The target is the bacterial enamine deaminase RidA.

Target sequence: MRASNGWRAPATRCRPTRRTAPPPSSGSSSMDRRTMPQSPDAPERMAGMVPGVRAGGFLFLSAIRGRDPATNRMPDDPYEQACQALRNLEAVLAASGATRRHVVKVTLYLHDLEARQAFHRAWMEFFPEDPPARLAVGVADANAAPGGNAHYVLDVIALAP

Starting binder sequence: GVEYLLPELLKSISPTAVQVIFNNFLDDYGSDPEIRAEIIKDFKKVAEKLAEASKGDPELLAKFEAVIKNIEEAGQ

A model of the two together, with the target as the first chain:
């Protein structure tokens, strides 16, 4: 039997991605000035709820789930859903000026053991170095409503940049 | 002090982040029809203002228009 047993590492879906192309060179002239869109006057909460708060040098995020923002589908496969949940977390962090490296604590809520193993695979790919503290908590159902296919809910604390 | 992230997140000018936050609100709270309708109304209003602010960038505008369409479809 080969010492390496013939296994090959698959391409990962959760590793930090490289940025896009290098920044274009830009002139400093006023003609090159494009105003980035400004946020409207947004409420502090919607329907009495918030996606998170900033306090004490930390970000406290509300639930992060694995629905794909491009398709609006929740992936059925636990590994694909885990990767999507972590990408969703990254998008919310980026909108707050943070990265995955700011995450200090993740509490994972799940209701089946197979989903836990799939999540750990996605986790190792998303946090290959310096992982945050982690807790996994079993719940009766990760869905907030009947008939869903959610495997995971993430409760995340991060450093505020 | 406590600062709410929603205004900051909506200022991010990120169609993906707006869609993710909207989806999370619906997945957590959208089974209540009154709450669902309020989420859809509030997010549509914000997404429309972001689309208006994005008229100078056709690619960004198209992405926010897709977000608006998704929000409208969630109300059907």
């Amino acid at each position: 039997m080969r010492a390496s047993n013939g296994w090959r590492a698959p391409a990962t879906r959760c590793r930090p991605t490289r940025r896009t192309a290098p920044p274009p060179s830009s002139g400093s002239s006023s003609m090159d000035r494009r105003t980035m869109p400004q946020s409207p006057d947004a409420p502090e909460r919607m329907a009495g709820m918030v996606p998170g708060v900033r306090a004490g040098g930390f970000l406290f995020l509300s639930a992060i789930r694995g629905r794909d923002p491009a398709t609006n589908r929740m992936p059925d496969d636990p590994y694909e859903q885990a990767c999507q949940a972590l990408r969703n977390l990254e998008a919310v962090l980026a909108a707050s000026g943070a990265t995955r490296r700011h995450v200090v604590k993740v509490t994972l809520y799940l209701h089946d053991l197979e989903a836990r193993q799939a999540f750990h695979r996605a986790w190792m790919e998303f946090f290959p170095e310096d992982p945050p503290a982690r807790l996994a908590v079993g719940v009766a159902d990760a869905n907030a409503a009947p008939g869903g296919n959610a495997h995971y809910v993430l409760d995340v604390i991060a450093l505020a940049p | 002090g406590v600062e709410y992230l929603l205004p900051e997140l909506l200022k991010s000018i990120s169609p993906t982040a707006v869609q993710v936050i909207f989806n999370n609100f619906l997945d957590d709270y959208g089974s209540d029809p009154e709450i669902r309708a309020e989420i859809i109304k509030d997010f549509k209003k914000v997404a429309e203002k972001l689309a208006e602010a994005s008229k100078g960038d056709p690619e960004l505008l198209a992405k926010f228009e897709a977000v608006i369409k998704n929000i409208e479809e969630a109300g059907q």

All the structures and binding effects described here are computed predictions, and none was measured in a laboratory.

## E8Q and D28Y

Together, E8Q and D28Y were expected to hurt binding, so the starting design remained the baseline. Gln8 traded a salt bridge with the target's Arg54 for hydrogen bonds to that residue and the backbone of Ala95 and Ser96. Tyr28 gave up the salt bridge with target Arg65 and found no lasting partner, while the binder's Asn24 lost its hydrogen bonds to the target backbone. Either substitution could have been responsible.

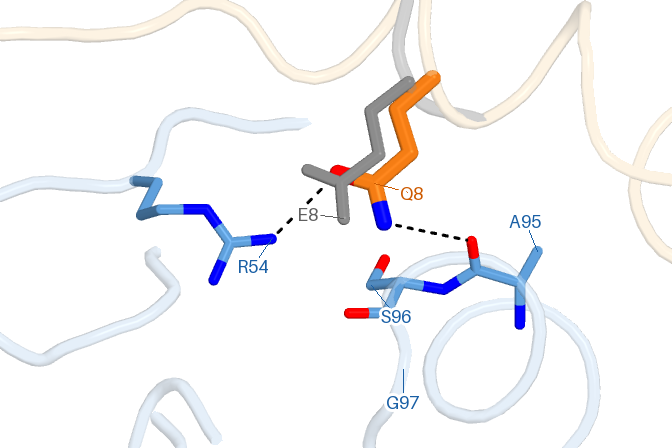
E8Q near target Arg54, Ala95 and Ser96, with the old side chain in gray, the new one in orange and target residues in blue. Only one of the repeated predictions is pictured each time, with dashes for its possible hydrogen bonds; the description keeps to bonds found in a majority of the models.

## D28Q and L60F

The mutant carrying D28Q and L60F was predicted to bind about as well as the baseline. Gln28 still reached the target's Arg65 through a hydrogen bond, suggesting that a neutral polar partner can serve there. Phe60 lay against target Met31 through Arg34, where leucine had made no stable contact, but brought no net gain.

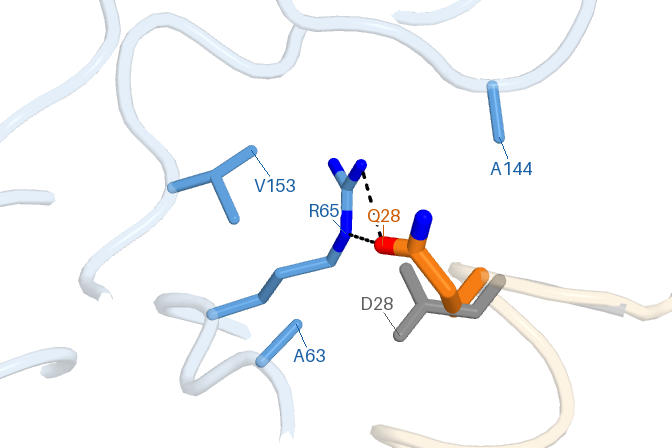
D28Q beside target Ala63, Arg65 and Ala144.

## I35A and N70I

Combining I35A with N70I left expected binding about level. Ala35 lost a faint contact with the target's Met49, and Ile70 settled against target Asn72. The binder's Gln19 and Asn23 stopped hydrogen-bonding to Asn72, so those bonds may be dispensable or replaceable.

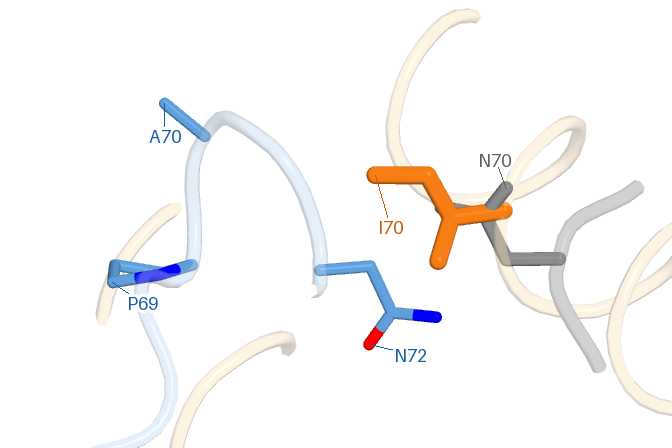
N70I near target Pro69, Ala70 and Asn72.

## E8A and D27E

E8A with D27E was expected to hurt. Ala8 could not keep the salt bridge to the target's Arg54, whereas Glu27 preserved the one to Arg67. The longer acid may still have disturbed helix 2, since the binder's Asn24 lost its hydrogen bond to the backbone of target Arg65.

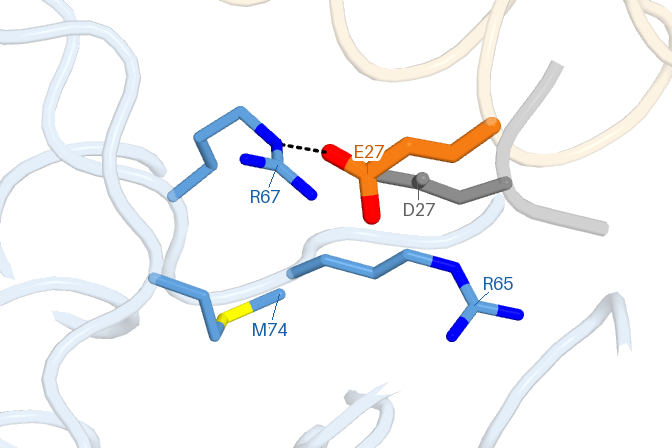
D27E alongside target Arg65, Arg67 and Met74.

## S31E

On its own, S31E made no clear difference to predicted binding. The longer side chain, in the loop after helix 2, rested on the target's Ala145, which serine had only brushed. Alanine offers no charge for a glutamate to pair with, perhaps explaining why the closer fit added nothing.

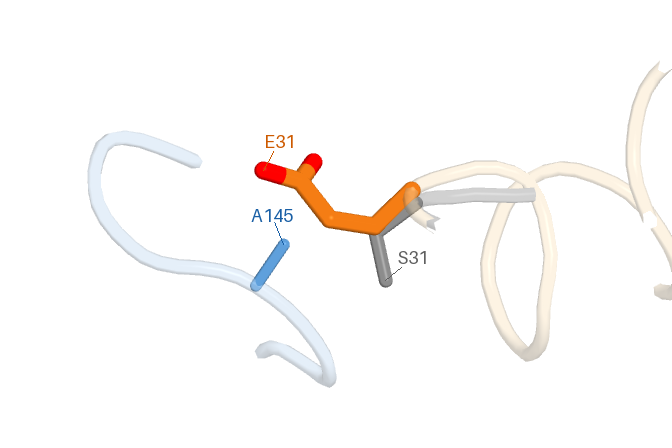
S31E next to target Ala145.

## V2Q and D27S

V2Q and D27S were expected to hurt binding badly. Gln2 sat against the target's Val53 just as valine had. Ser27, short and uncharged, lost the salt bridge to target Arg67 and the packing against both Arg65 and Arg67. That makes position 27 the likelier cause, although it was not changed alone.

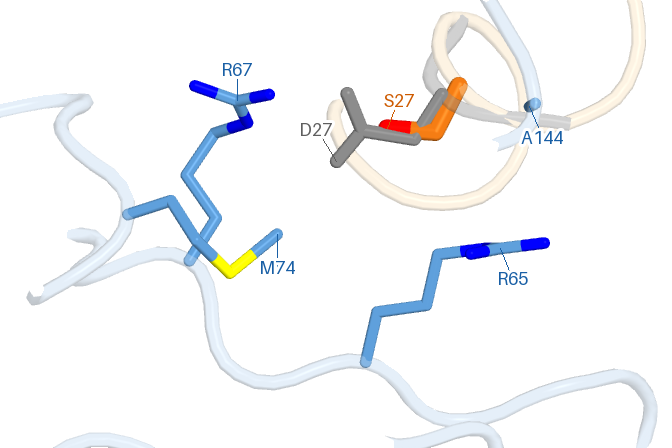
D27S with target Arg65, Arg67, Met74 and Ala144.

## A53Y and L60P

Predicted binding held steady with A53Y and L60P. In helix 3, Tyr53 leaned on the target's Met36, whereas alanine had touched Pro37. Pro60 only grazed target Arg34. Proline usually disrupts helices, so its tolerance here suggests that this part of helix 4 mattered little to the interface.

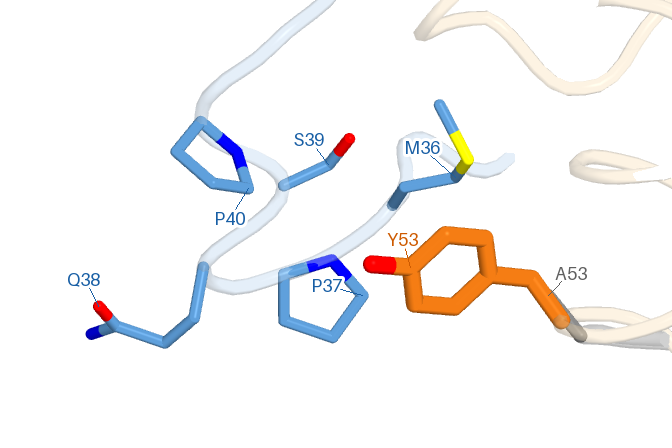
A53Y near the target segment from Met36 to Pro40.

## E3L and F25L

A large drop in binding was expected from E3L with F25L. Glu3 had held the target's Arg54 by both a salt bridge and backbone hydrogen bonding, and Leu3 kept neither. Phe25 had covered a hydrophobic patch of target Met46, Met49, Val50 and Pro51, which the smaller leucine scarcely reached. The binder shifted, and its Val2 and Tyr4 lost contacts too. Both substitutions removed plausible anchors, so the blame could not be divided.

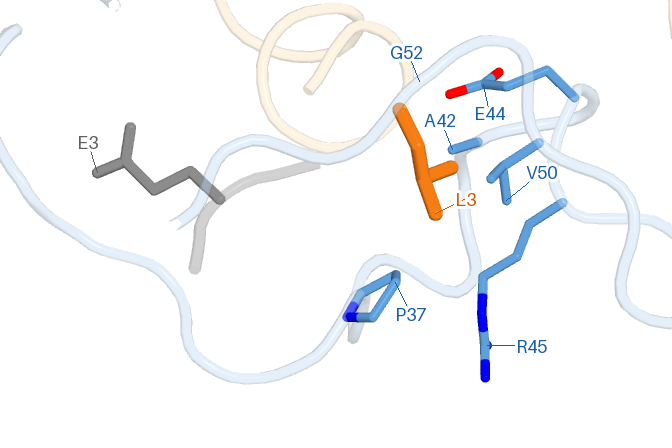
E3L, with the old binder laid onto the new pose, near target Pro37, Glu44, Arg45 and Val50.

## D28H and E38S

The pairing of D28H and E38S was expected to hurt. His28 made only glancing contact with the target's Arg65 in place of a salt bridge, and Ser38 no longer reached target Ala47. Like tyrosine before it, histidine may have been a poor partner for the arginine, though neither ring was tried alone.

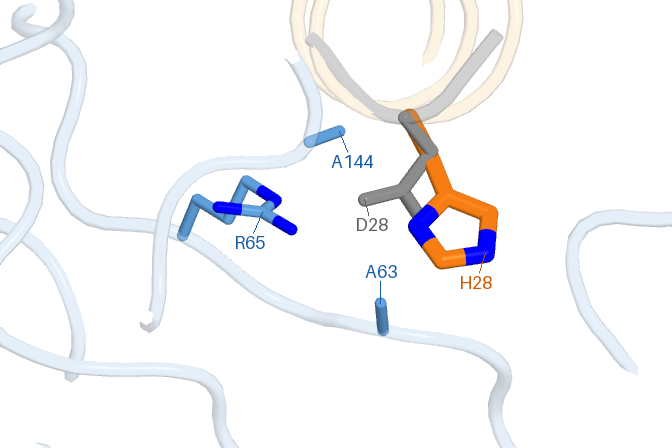
D28H beside target Ala63, Arg65 and Ala144.

## P7K and L50I

P7K and L50I were roughly neutral for predicted binding. Lys7 touched the target's Ala42 instead of Pro43 and Glu44, and Ile50 lost contacts that had been marginal anyway. Elsewhere, the binder's Phe25 came away from target Met46 while its Leu9 gained Val92, changes that may have balanced out.

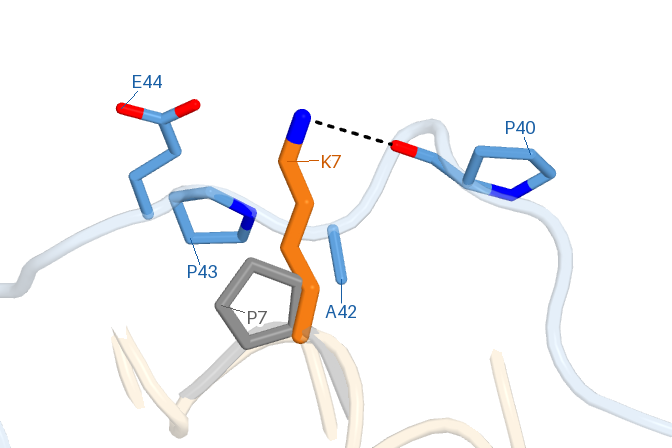
P7K near target Pro40, Ala42, Pro43 and Glu44.

## I21L and N23R

I21L plus N23R was expected to hurt binding. Leu21 kept the contact with the target's Pro51 and added Val92. Arg23 exchanged a hydrogen bond with target Asn72 for one to the backbone of Pro69, and placed a positive charge against Arg67. Repulsion there could explain the result, as could the binder's Asn24 again losing its bond to the target's Arg65 backbone.

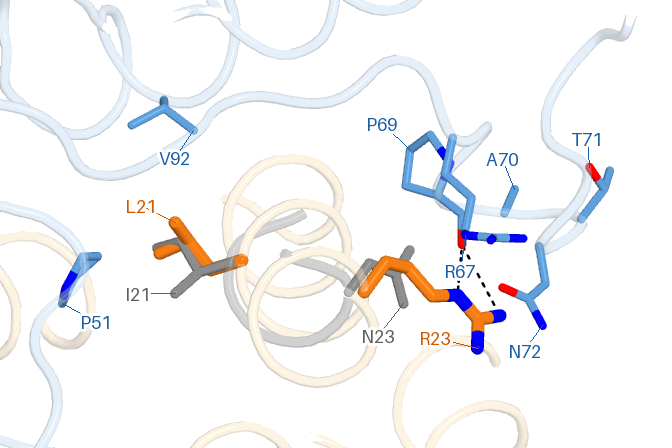
N23R and I21L among target Pro51, Arg67, Pro69, Asn72 and Val92.

## T16A

The single substitution T16A was expected to hurt. In helix 2, Thr16 had lightly touched the target's Pro69 and Ala91, and alanine retained only the first. Such faint contacts do not readily explain the loss.

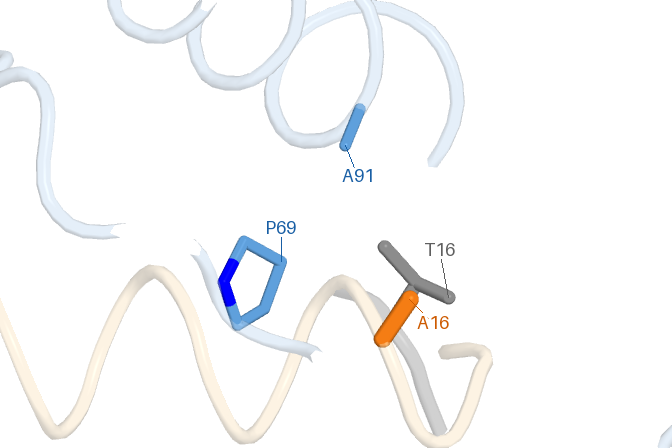
T16A with target Pro69 and Ala91.

## K11E

K11E was expected to help, and this mutant became the baseline. Lys11, in helix 1, had no regular target partner, and Glu11 merely skimmed the target's Ala95. The binder shifted, however: its Glu8 formed a salt bridge with target Arg45 and its Leu10 reached Ala95, while Tyr4 and Leu6 left target Glu44. The benefit was probably indirect, perhaps because a more negative helix suited the nearby arginines.

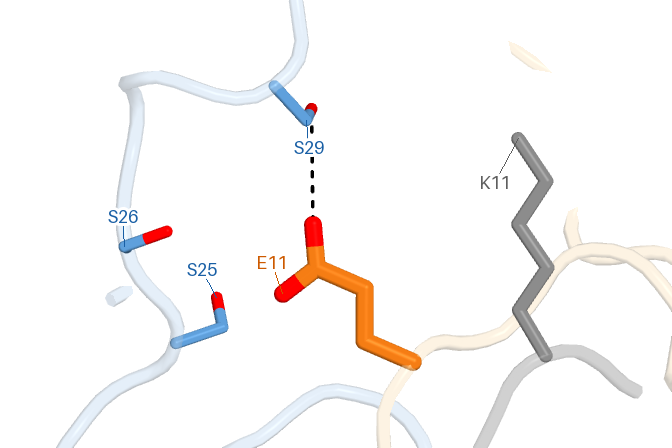
K11E, with the old binder laid onto the new pose, and target Ser25, Ser26 and Ser29.

## E3N and N23Y

Added to the K11E baseline, E3N and N23Y were expected to hurt severely. Asn3 kept the backbone hydrogen bonding to the target's Arg54 but lost the salt bridge and packing. Tyr23 lay against target Arg67, Pro69 and Asn72 without asparagine's hydrogen bond. The pose moved, and the binder's Glu8 and Asn24 lost their links to target Arg45 and Arg65, respectively. Both mutants lacking Glu3 had fared very poorly, hinting that its side chain mattered, though each carried a second substitution.

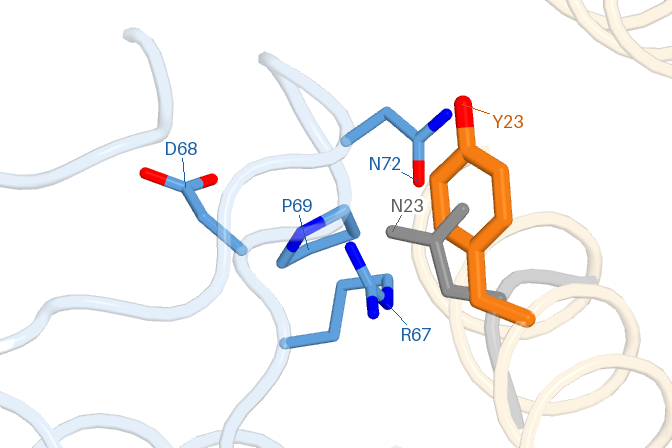
N23Y beside target Arg67, Asp68, Pro69 and Asn72.

## D28E

With D28E, expected binding was essentially unchanged from the baseline. Glu28 kept the salt bridge to the target's Arg65, so this site appeared to accept an acid of either length.

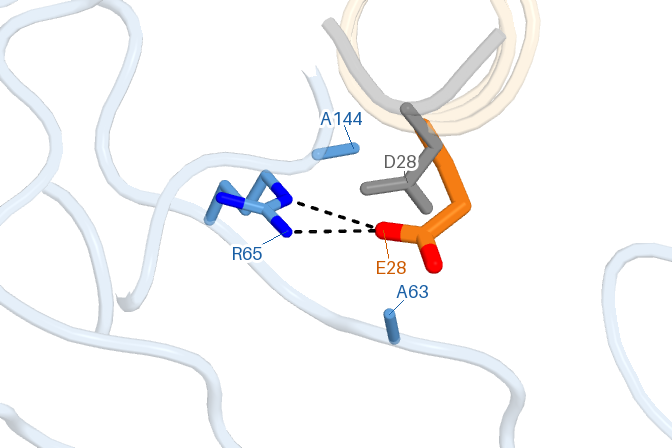
D28E near target Ala63, Arg65 and Ala144.

## E8I and V18F

E8I and V18F together were expected to help, and both joined K11E in the baseline. Ile8 gave up the salt bridge with the target's Arg45 and only brushed Arg54 and Ala95. Phe18 reached target Met46, whereas valine had made no sustained contact. The binder shifted again, returning its Tyr4 and Leu6 to target Glu44. An aromatic ring against methionine is a plausible source of the gain, but neither substitution was isolated.

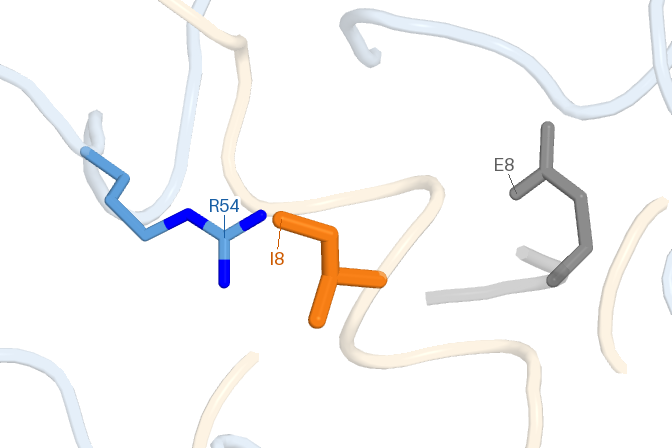
E8I, with the old binder laid onto the new pose, next to target Arg54.

## A53Y

Tried alone on this baseline, A53Y was expected neither to help nor to hurt. Tyr53 lay against the target's Met36 and Pro37, replacing alanine's contact with Thr35. As before, extra bulk against this loop brought no apparent advantage, and alanine stayed.

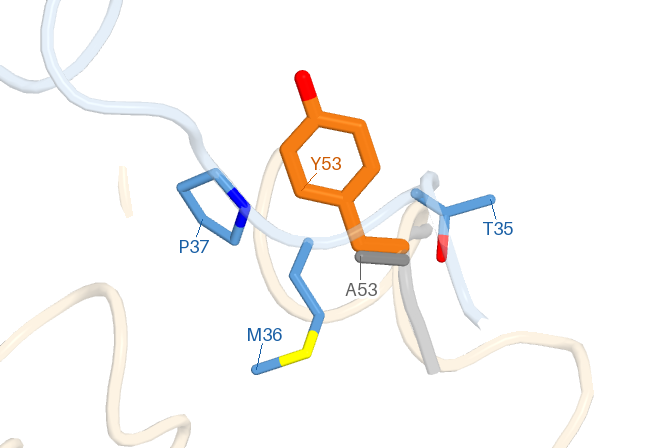
A53Y alongside target Thr35, Met36 and Pro37.

## The final design

The best design carried E8I, K11E and V18F. It was predicted to bind far better than the start, with a confidently modelled interface.

Final binder sequence: GVEYLLPILLESISPTAFQVIFNNFLDDYGSDPEIRAEIIKDFKKVAEKLAEASKGDPELLAKFEAVIKNIEEAGQ

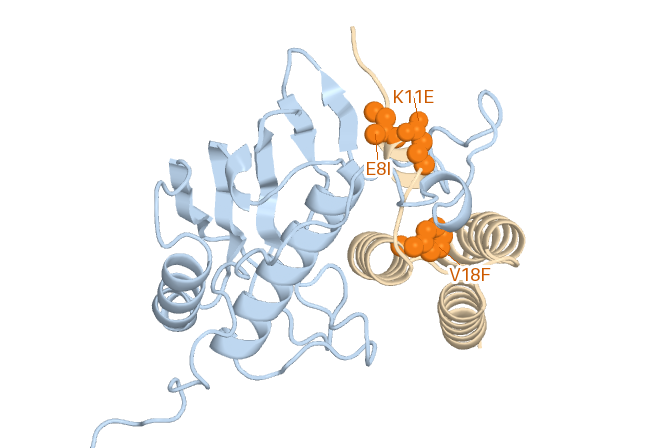
The final complex, with the target in pale blue, the binder in pale orange and side chains that differ from the start as orange spheres.

## What RidA wants from a binder

The predictions favor hydrophobic cover for the target's Met46, Met49, Val50 and Pro51. Binder Phe25 spanned this patch, supported by Leu6, Phe18, Ile21, Tyr29, Ile39, Phe43 and Val46. Near the binder's N-terminus, Glu3 and Leu5 hydrogen-bonded backbone to backbone with the target strand at Arg54 and Gly52.

They also favor acids facing the target's arginines: Glu3 at Arg54, Asp27 at Arg67, and Asp or Glu at position 28 for Arg65, where glutamine was tolerated too. Glutamate was preferred to lysine at binder position 11, while position 8 did not need an acid in the final setting. On helix 2, the predictions support keeping Thr16, a small polar Asn23, and Asn24's hydrogen bonds to the target backbone.

The changes to avoid, mostly inferred from paired substitutions, are removing the charge at binder position 3 or 27, shrinking Phe25, and placing bulky residues at 23 or rings at 28. Added contact at the margins, through positions 31, 53, 60 or 70, brought no predicted benefit.